A tyrosine on one helix of the target, a DUF3102 domain-containing protein from Caudoviricetes, lay at the centre of the site, offering both a ring for packing and a hydroxyl for hydrogen bonding. The binder was a 69-residue minibinder. All structures and outcomes here were computed, and none was tested experimentally.

Target: MNEIATNDFDYSLLDAKTKEFLEERANIIYGIQSKSAYEIGKQLAKAQKELSTRGYGCFEEWYRSLGFKTTKAYEYINHFKFVSSQNEETKINFFESLPKTLQAQVSKPSANPEVNQAVFDGDITTHKEYKEIIALEKKSD

Starting binder: QPRLYTEDEAEAFFEDPDRRARFLALAKERGIDFDPLAILAEGEDYMEEEGSKDEPMTVDELFEKVFGN

Predicted starting complex, target first:
């Protein structure tokens, strides 16, 4: 869910007061990012539905005019559809706490529910682990 | 470490209408029924995350890596 941070920041160089302040700012920013991702995906999904009878190229041209590339547009749409399909607040909160790259994998239409269950069980915690597991499943099939 | 496709390079791969059409036709043959742009997005994601420019893939090879068993 933290789209911006790719490296852990080293808080150990800061006093406890400054660390606590920054962690609070980060939590607020993460909440805004998650809500924004959901709402952006909602609007993209609405536009997709509205344009569905005109061939997919019209929707593509439209979201590109807003600055979205296909992978980013579908990361948002998939996020929205995944969250909208969940009934359990705790599962939604857990999903939104995952690294953004793992959220993108879990929410894909092609995602394997058994591999996703391993994510929700805490057995898979990183995008790299996820990719390794799905690659192994393809070889064994 | 392999040289991966950038986001722009992955999009360029599918700007070729013949590669788009082939990738989507393969999906149709396999009964993959979610929307065409979602299918292309999964192909582009694979190229960015796993695709090696040192070992370039055909569209058919890419499809098998993304959706094949």

That tyrosine, Tyr74, met the binder at the start of helix 3 and the loop before it, while lysines and an arginine on the target faced acidic binder residues. Each variant was built on and compared with the baseline, the best design up to that point.

## Variant 1: S52D and E55N

Given S52D and E55N, the binder was predicted to bind better, and the pair entered the baseline. Both sat in the loop after helix 3, making no lasting contact with the target before or after, so contacts did not explain the gain.

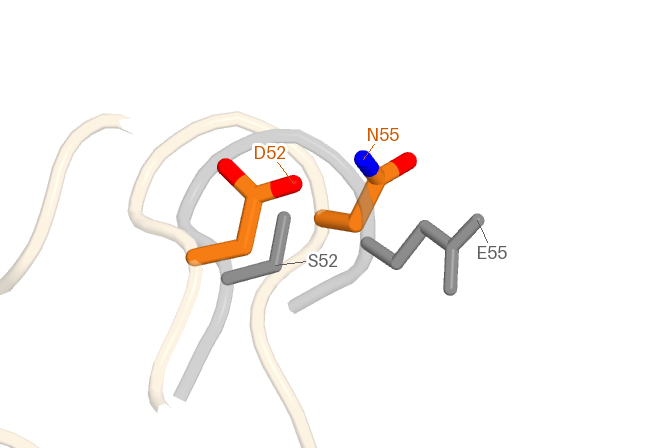
S52D and E55N, with old side chains gray and new ones orange; target residues, blue in other close-ups, are too distant to appear. These views use one predicted model apiece and draw its polar contacts as dashes; the description keeps to bonds found in a majority of the models.

## Variant 2: D35S

With D35S, the binder was expected to bind much less readily. Its loop residue Asp35 had packed against and hydrogen-bonded to the target's Tyr74, whereas serine only grazed the target's Gln48. The binder's Glu42 picked up Tyr74 but lost its bond to the backbone of target Ser110. Serine was probably too short to replace the carboxylate.

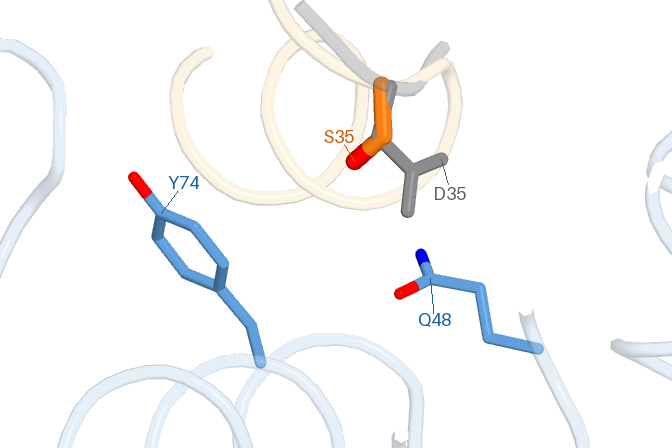
D35S with target Gln48 and Tyr74.

## Variant 3: E49K

The E49K variant, modelled with the target, seemed about as strong a binder, and the baseline stood. On helix 3, Glu49 had hydrogen-bonded to the target's Gln105 and formed a salt bridge with its Lys131; lysine instead rested against target His127. Tolerance of a charge reversal suggested that the glutamate's bonds were dispensable.

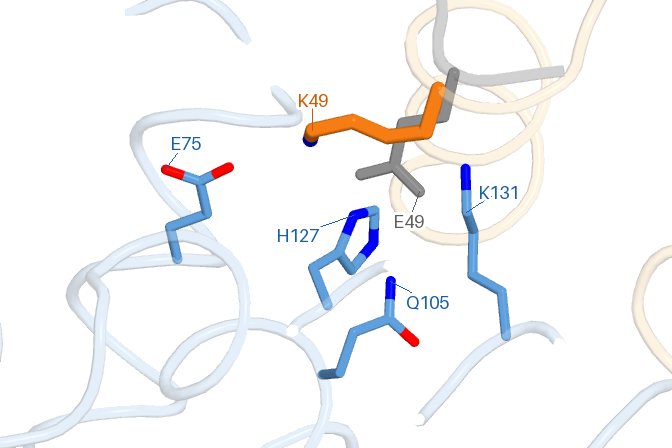
E49K with target Glu75, Gln105, His127 and Lys131.

## Variant 4: E11D

Once given E11D, the binder was predicted to bind better, and the substitution was kept. This helix 1 residue retained its salt bridge to the target's Arg64 and its packing against Lys69, but lost a hydrogen bond to the target backbone at Thr70. The shorter acid may have held the same charge pair with less flexibility to give up.

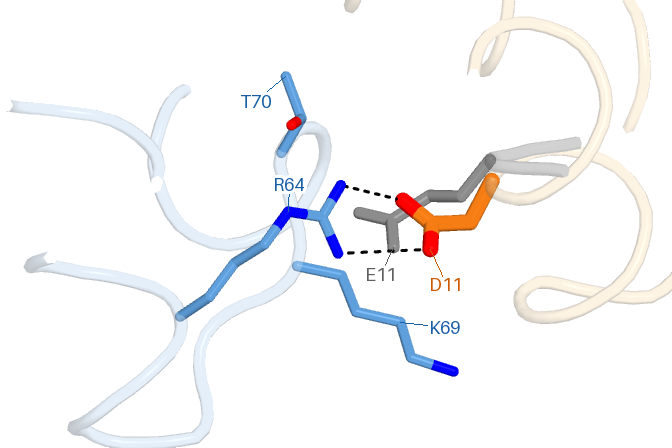
E11D with target Arg64, Lys69 and Thr70.

## Variant 5: E50D

Carrying E50D, the binder was expected to bind far less readily. Glu50, on helix 3, had lain against the target's Lys131 and formed a salt bridge with it. Aspartate preserved the charge, yet the variant could not be placed reliably on the target, leaving no contacts to explain the drop.

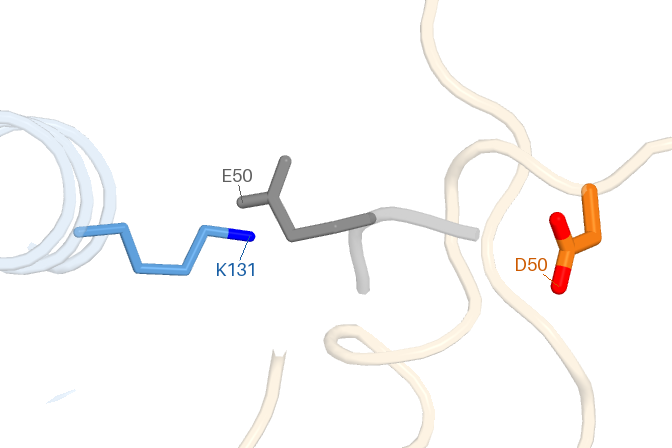
E50D, overlaid on the earlier design's pose, with target Lys131.

## Variant 6: E61Q

In the model, the E61Q variant appeared about equal as a binder and was not adopted. Neither side chain at this helix 4 position held a contact with the target, consistent with the lost charge mattering little.

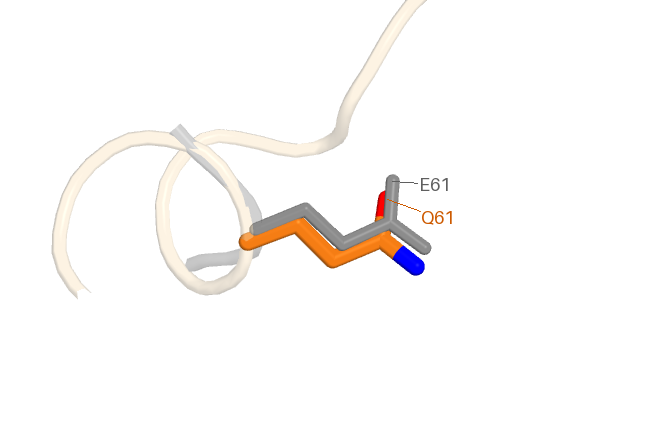
E61Q, with no target residue near enough to draw.

## Variant 7: L37Q, E49F and P56D

Given L37Q, E49F and P56D, the binder was predicted to bind far worse. Its Leu37, on helix 3, had nestled among the target's Tyr56, Glu60, Tyr63 and Tyr74. Binder Glu49 had touched target Gln105 and His127, while Pro56 lay in a binder loop without steady contacts. No dependable complex emerged. A polar amide may have suited the aromatic pocket poorly, but the substitutions could not be separated.

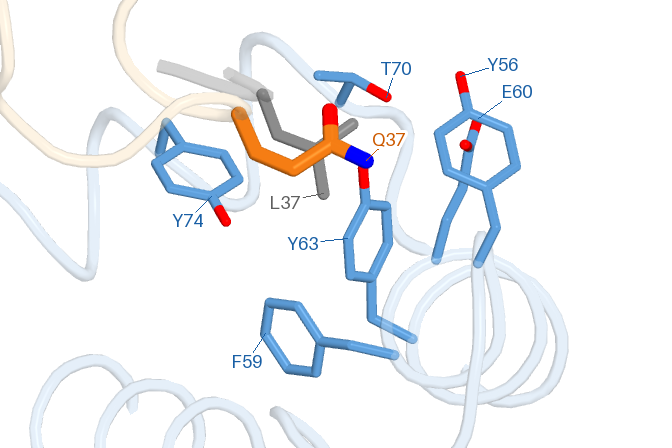
L37Q with target Tyr56, Phe59, Glu60, Tyr63, Thr70 and Tyr74.

## Variant 8: L37M

With L37M alone, the binder was expected to bind less readily. Methionine still reached the target's Tyr56, Glu60 and Tyr74 but traded Tyr63 for Thr70, and the binder's Leu24 came away from Tyr56. Since both side chains are hydrophobic, the pocket apparently preferred leucine's branched shape.

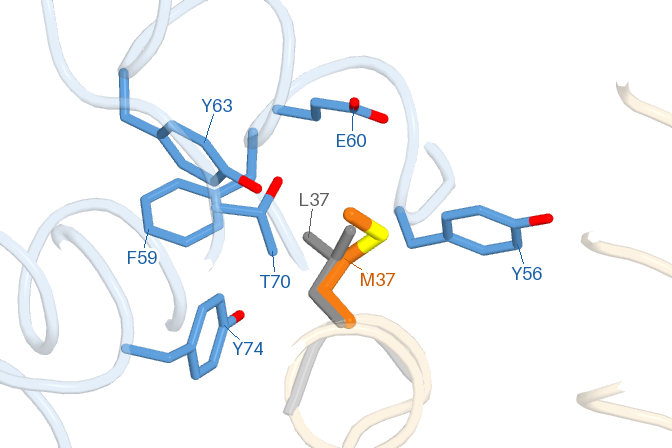
L37M with target Tyr56, Phe59, Glu60, Tyr63, Thr70 and Tyr74.

## Variant 9: G43A, E48M and E50D

The variant combining G43A, E48M and E50D was modelled as a stronger binder and became the baseline. All lay on helix 3. Met48 packed against the target's Thr71, which glutamate had only brushed, and Asp50 kept the salt bridge to target Lys131. Ala43, like the glycine, made no steady contact, though alanine generally favors a helix. E50D had fared badly alone, so its effect seemed to depend on its companions, neither of which could be credited individually.

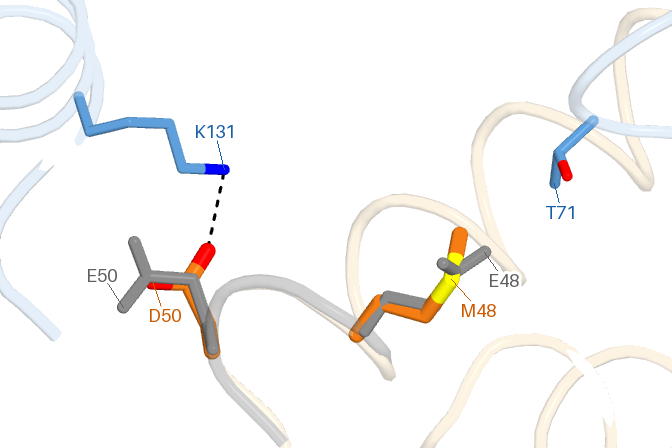
E50D and E48M with target Thr71 and Lys131.

## Variant 10: E7R, P36S and E49R

Given E7R, P36S and E49R, the binder was predicted to bind worse. On helix 1, Arg7 left the target's Lys69 for Thr71 and Glu75, but also approached its like-charged Lys72. Arg49 paired with target Glu75 in place of Lys131. At the start of helix 3, Ser36 lost proline's packing against target Tyr56, as did the binder's Leu24 and Leu37. The new salt bridges perhaps could not repay that loss.

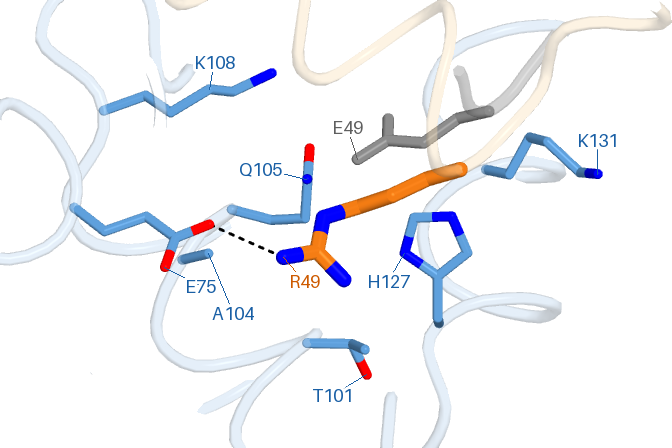
E49R with target residues including Glu75, Thr101, His127 and Lys131.

## Variant 11: E7D and L37E

Bearing E7D and L37E, the binder was expected to bind much less readily. Asp7 gained a salt bridge to the target's Lys69. Glu37 hydrogen-bonded to target Tyr63 but brought a negative charge beside target Glu60, and binder positions 24, 36 and 37 all lost hold of Tyr56. Charge in the pocket was the likelier cause, though it was not tested alone.

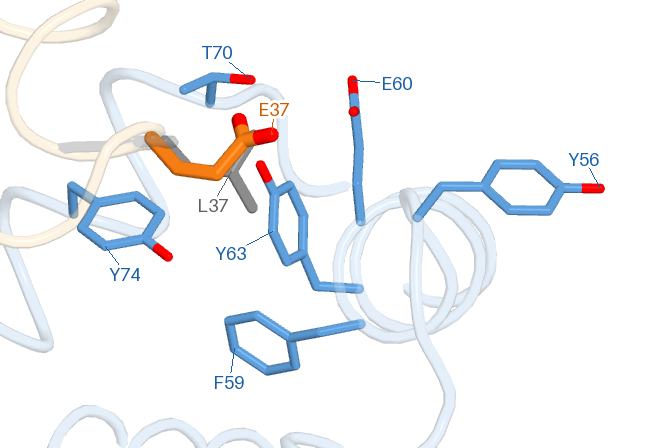
L37E with target Tyr56, Phe59, Glu60, Tyr63, Thr70 and Tyr74.

## Variant 12: D45E

The modelled D45E variant seemed much the same as a binder, and the baseline remained. The longer acid on helix 3 kept the salt bridge to the target's Lys108 but neared its like-charged Glu75, while binder Met48 slipped off target Thr71. Either acid appeared adequate here.

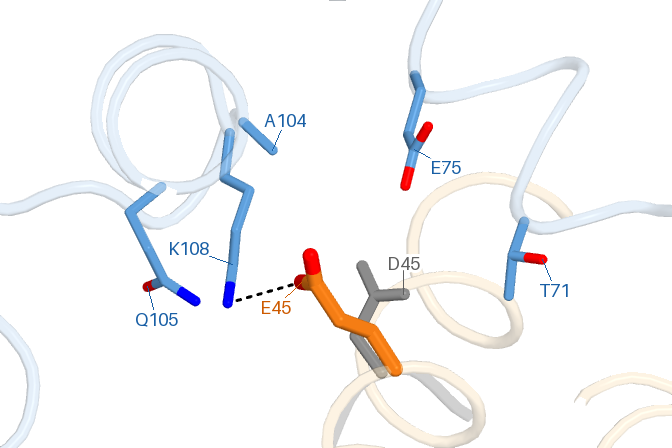
D45E with target Thr71, Glu75, Ala104, Gln105 and Lys108.

## Variant 13: L37I, Y46F and V66L

Given L37I, Y46F and V66L, the binder was predicted to bind far worse. Besides Leu37 in the pocket, these replaced the binder's Tyr46, which had skimmed target Lys131, and its helix 4 Val66, whose backbone had bonded to target Lys138. Without a credible modelled complex, the cause stayed unresolved.

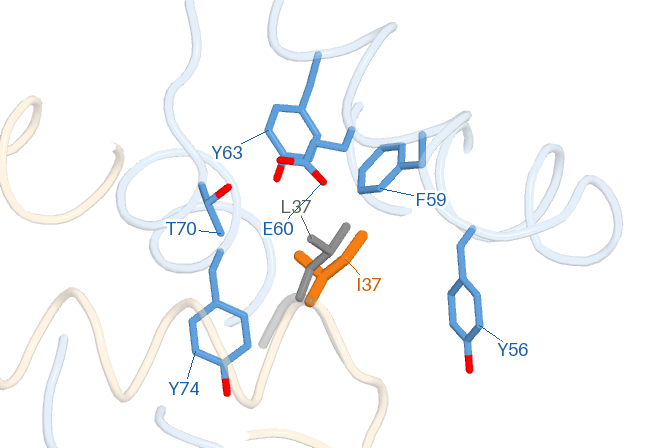
L37I with target Tyr56, Phe59, Glu60, Tyr63, Thr70 and Tyr74.

## Variant 14: D35T, L37I and A38Q

With D35T, L37I and A38Q, the binder was expected to bind far less readily. Thr35 lacked aspartate's hydrogen bonds to the target's Gln48 and Tyr74, echoing the earlier serine. Ile37 exchanged target Glu60 for Ala73, and Gln38 kept alanine's contact with Tyr74 while reaching target Pro109. Any of these might have disturbed the fit around Tyr74.

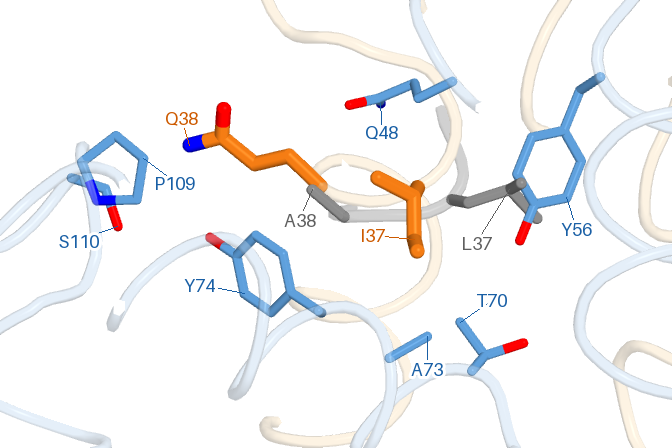
L37I and A38Q with target residues including Tyr56, Ala73, Tyr74 and Pro109.

## Variant 15: E7Q, D35S and E42P

The E7Q, D35S and E42P variant was modelled as a much weaker binder, and its placement was uncertain. Binder Glu7 had touched target Lys69, and Glu42 had hydrogen-bonded to target Ser110. Proline could not supply those bonds and may have kinked helix 3, but D35S had already been damaging alone.

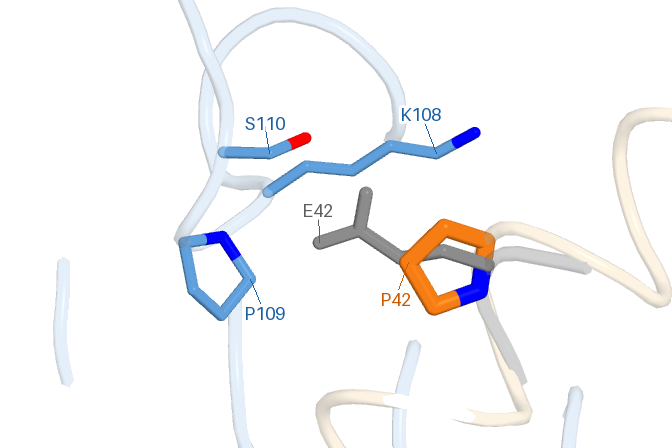
E42P, overlaid on the earlier design's pose, with target Lys108, Pro109 and Ser110.

## Variant 16: E42D, E44L and D45E

Given E42D, E44L and D45E, all on helix 3, the binder was predicted to bind far worse. Asp42 gained a salt bridge to the target's Lys108 but lost the bond to its Ser110 backbone. Leu44 packed on target Thr70 rather than Thr71, and Glu45 again approached target Glu75. Because D45E alone had changed little, suspicion fell on the other substitutions or the combination.

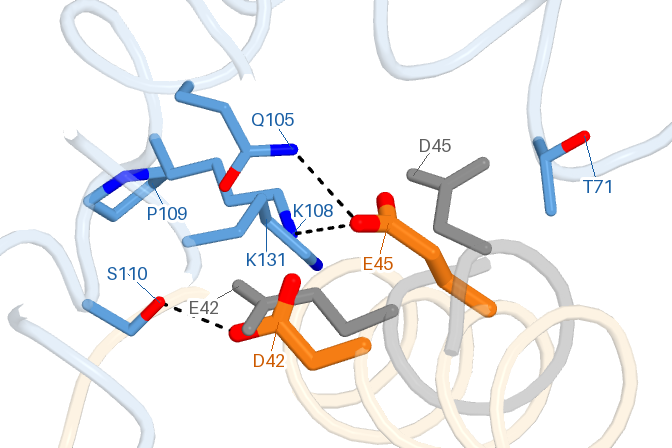
D45E and E42D with target residues including Gln105, Lys108 and Ser110.

## What the target wanted

The best design was variant 9, which carried E11D, G43A, E48M, E50D, S52D and E55N. It was predicted to bind far better than the start, with a confidently modelled interface.

Final binder: QPRLYTEDEADAFFEDPDRRARFLALAKERGIDFDPLAILAEAEDYMMEDGDKDNPMTVDELFEKVFGN

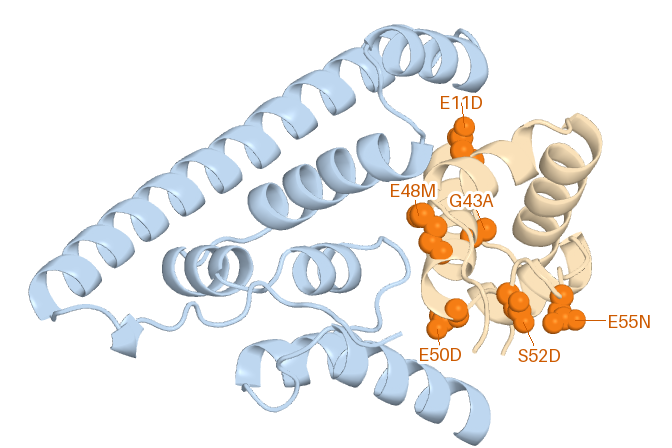
The final complex, with the target pale blue, the binder pale orange and substituted side chains as orange spheres.

The predictions favored leucine at binder position 37, among the target's tyrosines, and aspartate at 35, bonding to target Gln48 and Tyr74. Less directly, they supported binder Pro36 against target Tyr56 and binder Glu42 reaching target Ser110.

Around this core, they favored acids facing the target's basic residues: aspartate at 11 for Arg64, either acid at 45 for Lys108, and an acid at 50 for Lys131, with aspartate there succeeding only alongside binder Ala43 and Met48. Binder positions 49 and 61 each tolerated a change of charge.

The predictions argued against small hydroxyl side chains at 35, shortening or proline at 42, and any of the replacements tried for Leu37. Among those, only D35S and L37M were tested alone, making them the firmest warnings.